Student: How can a small protein grip a surface that mixes greasy side chains, charges and backbone amides, when every polar group it covers must give up water? The target here is the very-short-patch-repair endonuclease from Corynebacterium, and the binder is a 65-residue minibinder.

Target sequence: MVETYTAAEICAHLGIGRHKLRTKLQKGEITKIDHGVYVEGSLKATDVAMALFQTHPNWILSGRSAYQMYLRQPLTLPVYFRSPRPQTNRVAEHFVVTSHRNHVVSIVNGIRMATPVLTAWDLRNEISEAEVVNFLETAYGKKTGKQKLEQDLSSMGTIPTQLRELLHTASIGADSQLEKRFYKALKGRGFEFEQNVLVGPYFWDFQSKRFKGLLIEIGAYQFHSELDTVEGQNSYIREVWKMNYAAYEGYVVLQFTAKCIDEELDACLDLVADTLKKLEGKAARRVWVPPWKWHMWIFKTVGFC

Starting binder: DDDDPLDVVRILIFDKDENGEETDDWDWQTVSPEASKGWSPAEKADIREKLKNALSEKQIDYLLP

Modelled complex:
Amino acid sequence: MVETYTAAEICAHLGIGRHKLRTKLQKGEITKIDHGVYVEGSLKATDVAMALFQTHPNWILSGRSAYQMYLRQPLTLPVYFRSPRPQTNRVAEHFVVTSHRNHVVSIVNGIRMATPVLTAWDLRNEISEAEVVNFLETAYGKKTGKQKLEQDLSSMGTIPTQLRELLHTASIGADSQLEKRFYKALKGRGFEFEQNVLVGPYFWDFQSKRFKGLLIEIGAYQFHSELDTVEGQNSYIREVWKMNYAAYEGYVVLQFTAKCIDEELDACLDLVADTLKKLEGKAARRVWVPPWKWHMWIFKTVGFC
Amino acid sequence: DDDDPLDVVRILIFDKDENGEETDDWDWQTVSPEASKGWSPAEKADIREKLKNALSEKQIDYLLP
């Protein structure tokens, strides 16, 4: 822990006057971090971070500094911050701060930080696209990743085009193997779909490139263990309202369970094909079985009926 | 002078290996007024300890009603 002082406080602490303070600053025996913020000795980046959090408790660690914390790397100077107060942009010798309204923050080792998606955005031109994508996948590639990303983006306002393109590339959400399998099957049929698409405030598994009005969701049903908790109930309610959003905006949403994909993949793909033809204004292939008939043999095979 | 409420806080949890050492893989625990309603007093106390150096008492009280 580093002790911070005002100019008067550090002079009193050391028993020195204004002239001696200037001499100690010139020699590096005392460091001025910011207006009214002094410390003894040379600085490490962690000292700057702790000193500025003491004097600016509403600031969050951001940019390269937040990225270093997420990767468990040593902090380097300058230390990057964001402030929720408007008009706080500054570039100082040991730190950089920019204005950003913070409704959602991360806590890493007791340190208040930018969310992973904001951190990825800050670093978009400083690290490779592959590194940004891998970072996003680490943060958002697990079960509730799409919901977490939606919440984190709510603090960012309008989503820049470059960030949107990065998010299309990253594997978001827990069902990545099922998503990869279904995506491969869509491509095998010659269908062009985008993955992990932000439409309105929600992420969707797939959107047709040719007919933007078609969305696909897979693997969505987690009926039992999550409905036992308030968090699980709210997650379900959010998913229901996600479907209402799509209906209100005129989207067609197809939903497939993991079981239907595993056991009736061709029927799932046939429905996608027929839906695309219908959206083109062409006659749909009428040879497919109505939805309530083609999945009924699953129940007969496994003994549910 | 009131601290602005935070709607959601994410406490990052690094995964641990067989020796109890933190790995580079991680997940997180979401803390919000809604998520915390189902938590026991012991769970809330544990979360309060993790947040005490990063958030004000008022902000923590908002998240852990």

Tutor: It has to match both shape and chemistry, position by position. All the structures and outcomes we discuss come from modelling and scoring the complex, not from measurement.

Student: What does Glu34→Lys do in the binder's first helix?

Tutor: Glu34 only grazes the target's Val230 and Asn234. Reversing its charge leaves predicted binding about the same, so the start remains the incumbent, the best design so far and the basis for the next change. The lysine finds no steady partner, which suggests that charge matters little here.

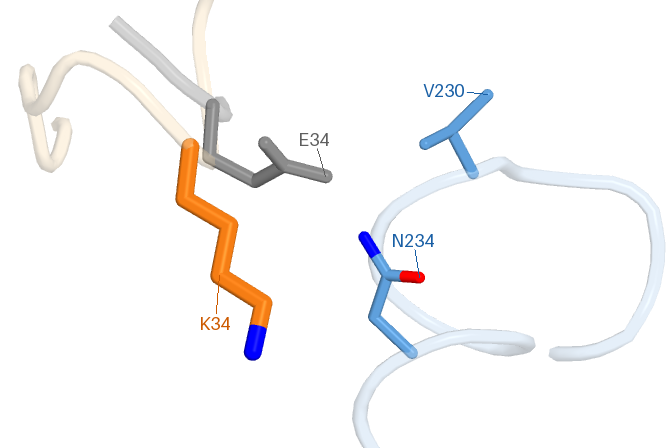
Glu34→Lys beside target Val230 and Asn234, with the old side chain gray, the new one orange and target residues blue. In every panel, a dashed line is a polar contact in that particular model; the text follows the consensus of the predictions, so the two can differ.

Student: And Gln59→Met, in the third helix?

Tutor: Gln59 brushes target Asn58 and Arg112. This design is level with the incumbent by the score and is not kept. Methionine makes no lasting contact, and the glutamine's light touches apparently count for little.

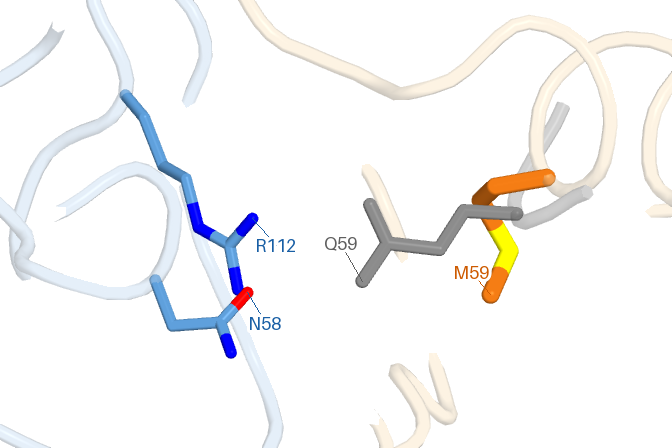
Gln59→Met with target Asn58 and Arg112.

Student: What about Asp3→Tyr, in the N-terminal loop?

Tutor: Asp3 has no stable contact with the target. Predicted binding is essentially unchanged, and the incumbent stays. The tyrosine does lie against target Pro57 and Asn58, so an added contact need not bring a gain.

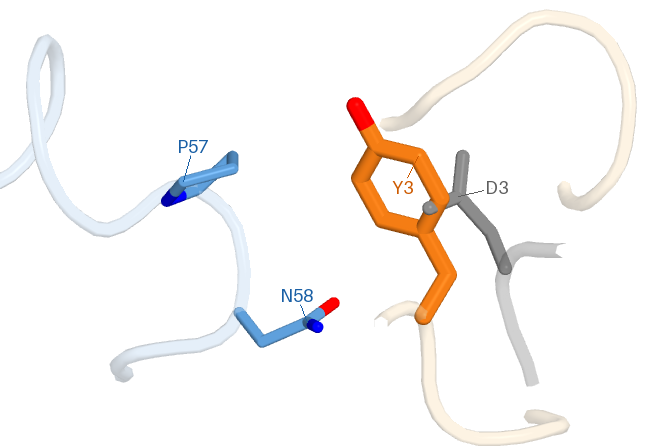
Asp3→Tyr with target Pro57 and Asn58.

Student: In the first strand, how does Arg10→Ile fare?

Tutor: Arg10 forms backbone hydrogen bonds with target Val105 and Ile107. It also rests against Lys148 and Gln151, hydrogen-bonds to Gln151 and makes a salt bridge with Asp152. The change is predicted to diminish binding and is dropped. Isoleucine keeps the backbone pairing but loses the rest, and a new hydrogen bond from binder Asp1's backbone to target Arg85 does not compensate. A hydrocarbon probably suits these polar neighbours poorly.

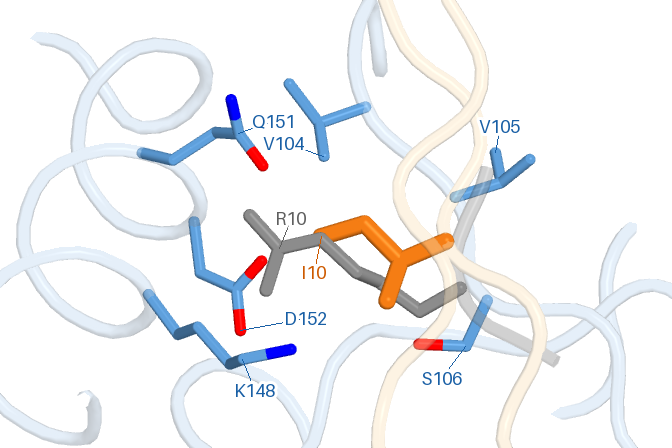
Arg10→Ile among target Val105, Ser106, Lys148, Gln151 and Asp152.

Student: And Arg10→Asn?

Tutor: This replaces the same arginine, with its links to target Lys148, Gln151 and Asp152. The design is superior by the score and becomes the incumbent. Asn10 preserves the backbone pairing and hydrogen-bonds to Asp152, while letting go of Lys148 and Gln151. Taken with isoleucine, this suggests that a polar partner for Asp152 matters but need not be charged. A short amide may be less costly to hold in place than a long, flexible arginine.

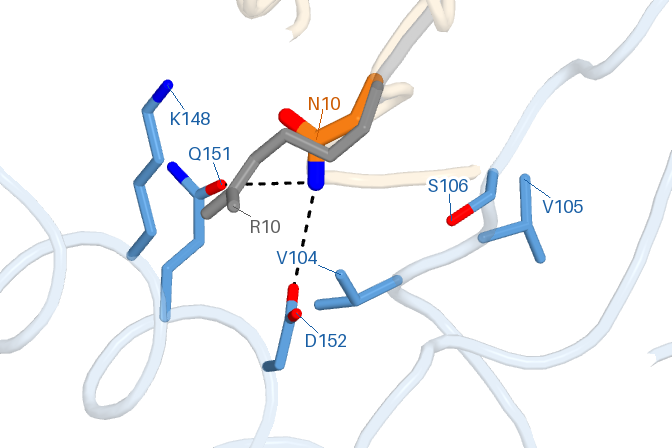
Arg10→Asn among target Val105, Ser106, Lys148, Gln151 and Asp152.

Student: What happens with Asp1→His, at the tip of the chain?

Tutor: In the incumbent, Asp1 sits against target Pro57. The modelled complex is about as stable either way, so aspartate stays. Histidine leans on target Arg85 and makes a backbone hydrogen bond to Asn58, perhaps an even trade for an adaptable chain end.

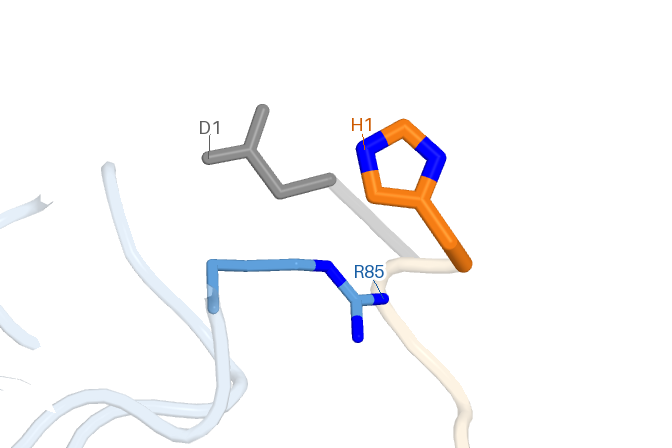
Asp1→His near target Arg85, with the old binder laid onto the new pose.

Student: What does Ile11→Ser do in the first strand?

Tutor: Ile11 makes only glancing contact with target Ile107. The change is predicted to destabilize the complex greatly and is discarded. No reliable binding pose emerges, so there are no new contacts to interpret. Possibly the small, polar serine removes hydrophobic support for the strand or the binder's fold.

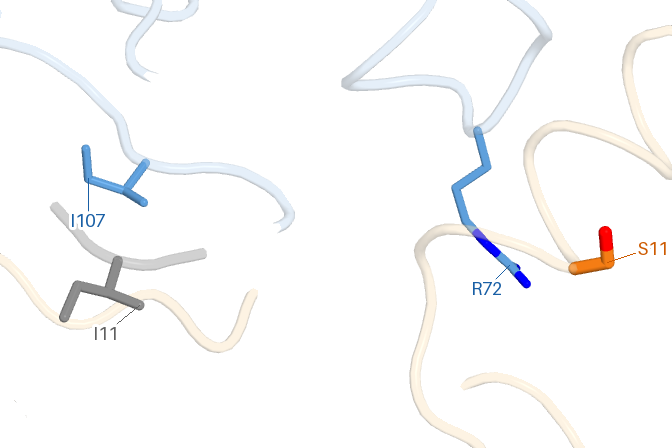
Ile11→Ser near target Arg72 and Ile107, with the variant laid onto the earlier design's pose.

Student: And Ile11→Val?

Tutor: We begin from the same light touch on target Ile107. The designs are comparable by the score, and isoleucine stays. Valine also just skims Ile107. Elsewhere, binder Asp4 meets target Pro84, Asn10 meets Ser106, and Asp25 forms a salt bridge with Lys142, without net benefit. Valine probably preserves the hydrophobic character that serine lacks.

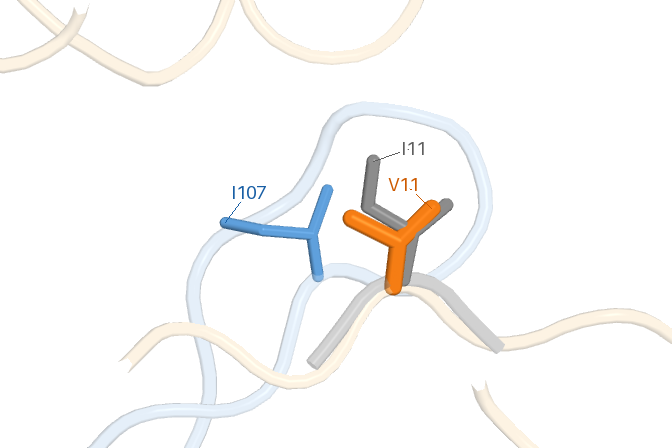
Ile11→Val beside target Ile107.

Student: And Ile11→Leu?

Tutor: Again, the isoleucine scarcely reaches target Ile107. Leucine is predicted to boost binding and joins Asn10 in the incumbent. It packs properly against Ile107, probably because it branches farther from the backbone. Binder Asn10 gains contact with target Ser106, Asp25 pairs with Lys142, and Trp26 hydrogen-bonds to the backbone of Tyr70. Meanwhile binder Val9, Asp15 and Thr23 lose their respective contacts with target Val105, Lys142 and Arg72, so the effect may not be purely local.

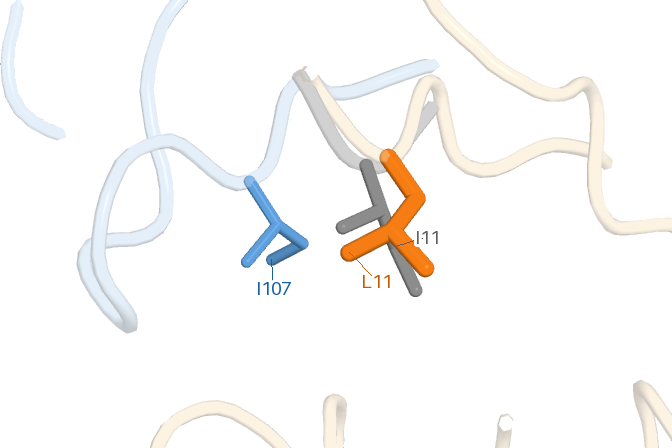
Ile11→Leu beside target Ile107.

Student: How about Asp4→Ile, back in the N-terminal loop?

Tutor: Asp4 has a salt bridge with target Arg101. The change is neutral for predicted binding and is not adopted. Isoleucine contacts target Pro84 and makes a backbone hydrogen bond to Asn58. These gains seem to offset losing that bridge, along with the links from binder Asp2 and Gln59 to target Arg85 and Arg112, respectively.

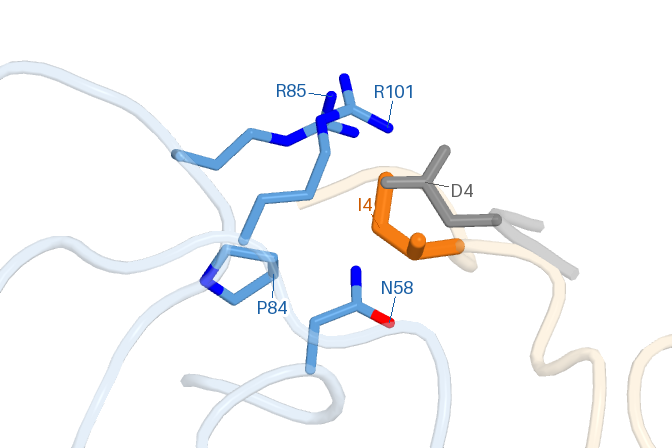
Asp4→Ile with target Asn58, Pro84, Arg85 and Arg101.

Student: What does Leu11→Phe do?

Tutor: Leu11 nestles against target Ile107. This design is far inferior by the score, so leucine stays. Phenylalanine still contacts Ile107, but binder Trp26 and Gln59 lose their hydrogen bonds to target Tyr70 and Arg112, while binder Asp15 and Thr23 regain their earlier partners. Those exchanges do not clearly explain so large a drop. The ring may be too bulky for a position that takes medium-sized aliphatic groups.

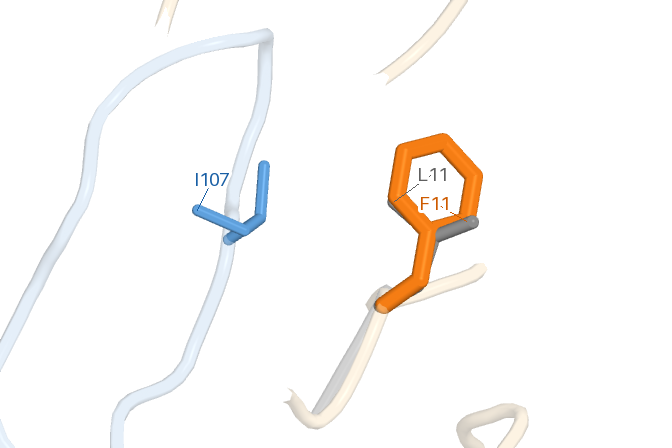
Leu11→Phe beside target Ile107.

Student: In the second strand, how does Trp26→Phe fare?

Tutor: Trp26 lies among target Tyr70, Pro116, Thr138 and Ala139. It hydrogen-bonds to Tyr70's backbone, and its own backbone bonds to Lys142. The change is predicted to stabilize the complex and is carried forward. Phenylalanine gives up Pro116 and the hydrogen bond to Tyr70, keeps the other contacts and reaches target Phe135. Binder Asp24 also trades its salt bridge with target Arg72 for contact with Leu71. The smaller ring likely sits better in this largely nonpolar patch.

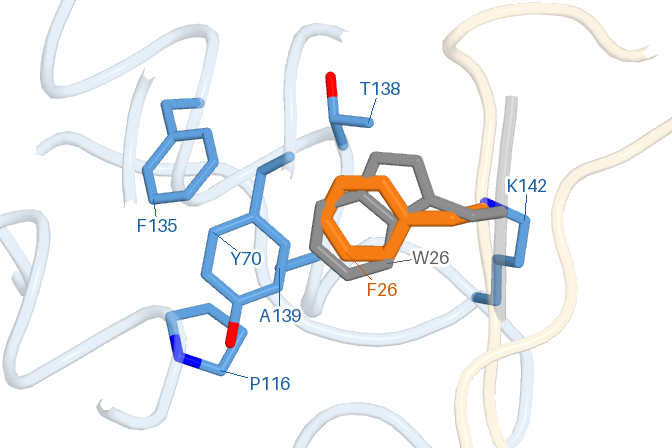
Trp26→Phe among target Tyr70, Pro116, Phe135, Thr138, Ala139 and Lys142.

Student: What about Gly38→Leu, in the loop after the first helix?

Tutor: Gly38 is only just in reach of target Val230. Leucine is predicted to diminish binding, so glycine stays. The new side chain does pack against Val230, and binder Asn10 and Asp15 gain links to target Gln151 and Lys142. However, binder Asp25 and Phe26 lose their bonds to Lys142, and Trp28 leaves target Ala139. Bulk in this loop may shift the second strand out of its preferred seat.

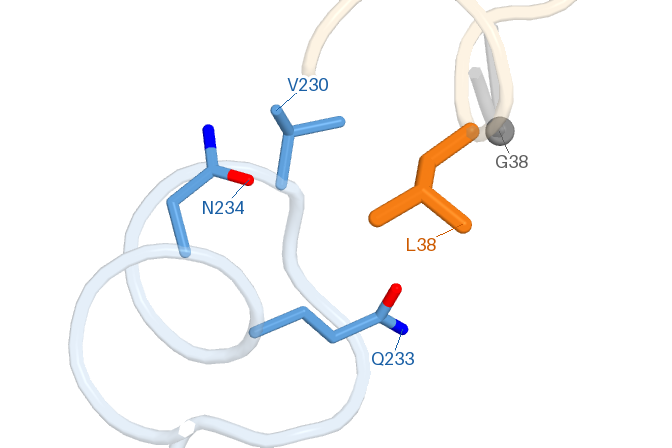
Gly38→Leu with target Val230, Gln233 and Asn234.

Student: And Phe26→Asp?

Tutor: Phe26 touches target Tyr70, Phe135, Thr138 and Ala139, with its backbone bonded to Lys142. The change is predicted to destabilize the complex severely, and the incumbent stands. Aspartate retains only a faint touch on Lys142. Binder Asn10, Leu12 and Asp24 also lose contacts with target Ser106, Tyr70 and Leu71, and new ones with target Arg85 and Asn109 do not make up the loss. A short, charged group presumably cannot cover a patch that accepts either aromatic ring.

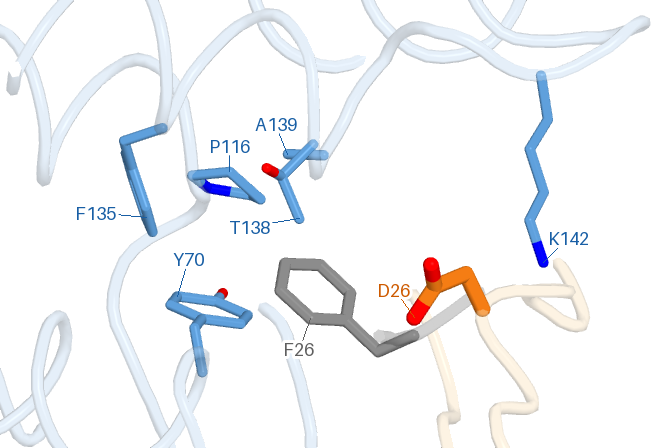
Phe26→Asp among target Tyr70, Pro116, Phe135, Thr138, Ala139 and Lys142.

Student: What happens with Phe14→Leu, in the first strand?

Tutor: Phe14 rests on target Arg72 and Val108. The leucine design is inferior by the score and is set aside. It loses Val108 and hardly meets Arg72, while binder Asp25 gains a backbone hydrogen bond to Arg72 and Asp24 loses target Leu71. A broad, flat ring probably spans the arginine and valine better.

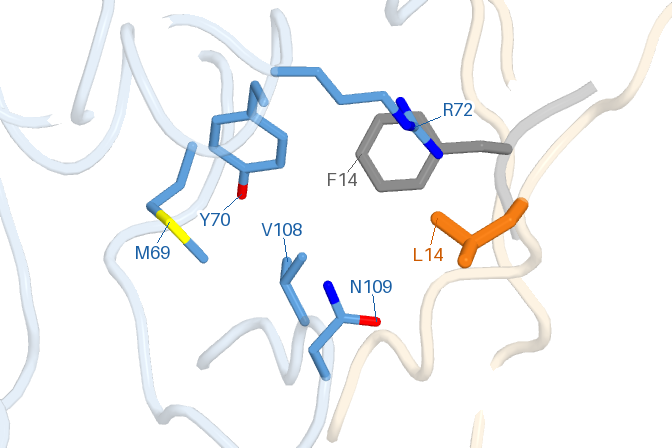
Phe14→Leu among target Met69, Tyr70, Arg72, Val108 and Asn109.

Student: Which design is best overall?

Tutor: The one carrying Arg10→Asn/Ile11→Leu/Trp26→Phe. It is far superior to the start by the score, and its interface is predicted with confidence.

Final binder: DDDDPLDVVNLLIFDKDENGEETDDFDWQTVSPEASKGWSPAEKADIREKLKNALSEKQIDYLLP

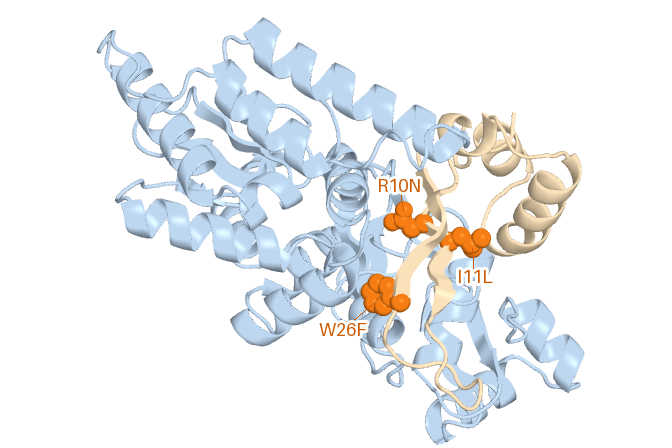
The whole final complex, with the target pale blue, the binder pale orange and the side chains of Arg10→Asn/Ile11→Leu/Trp26→Phe as orange spheres.

Student: So what does this target want from a binder?

Tutor: The predictions favor a binder whose residues 7 to 12 pair, backbone to backbone, with target His103, Val105 and Ile107. On that strand they prefer a short polar side chain at position 10 for target Asp152, leucine at 11 against Ile107, and an aromatic ring at 14 across Arg72 and Val108.

On the second strand they favor phenylalanine at 26, against target Tyr70, Phe135, Thr138 and Ala139. Nearby, binder Trp28 covers target Pro116, Ala139 and Tyr140, and binder Asp25 and Asp27 pair with target Lys142 and Lys148, though no design tests these positions directly.

The predictions argue against isoleucine at 10, serine or a bulky ring at 11, leucine at 14, an acid at 26 and added bulk at 38. The changes tried at binder positions 1, 3, 4, 34 and 59 make little difference, so the computed gains come from well-fitted side chains on the two strands.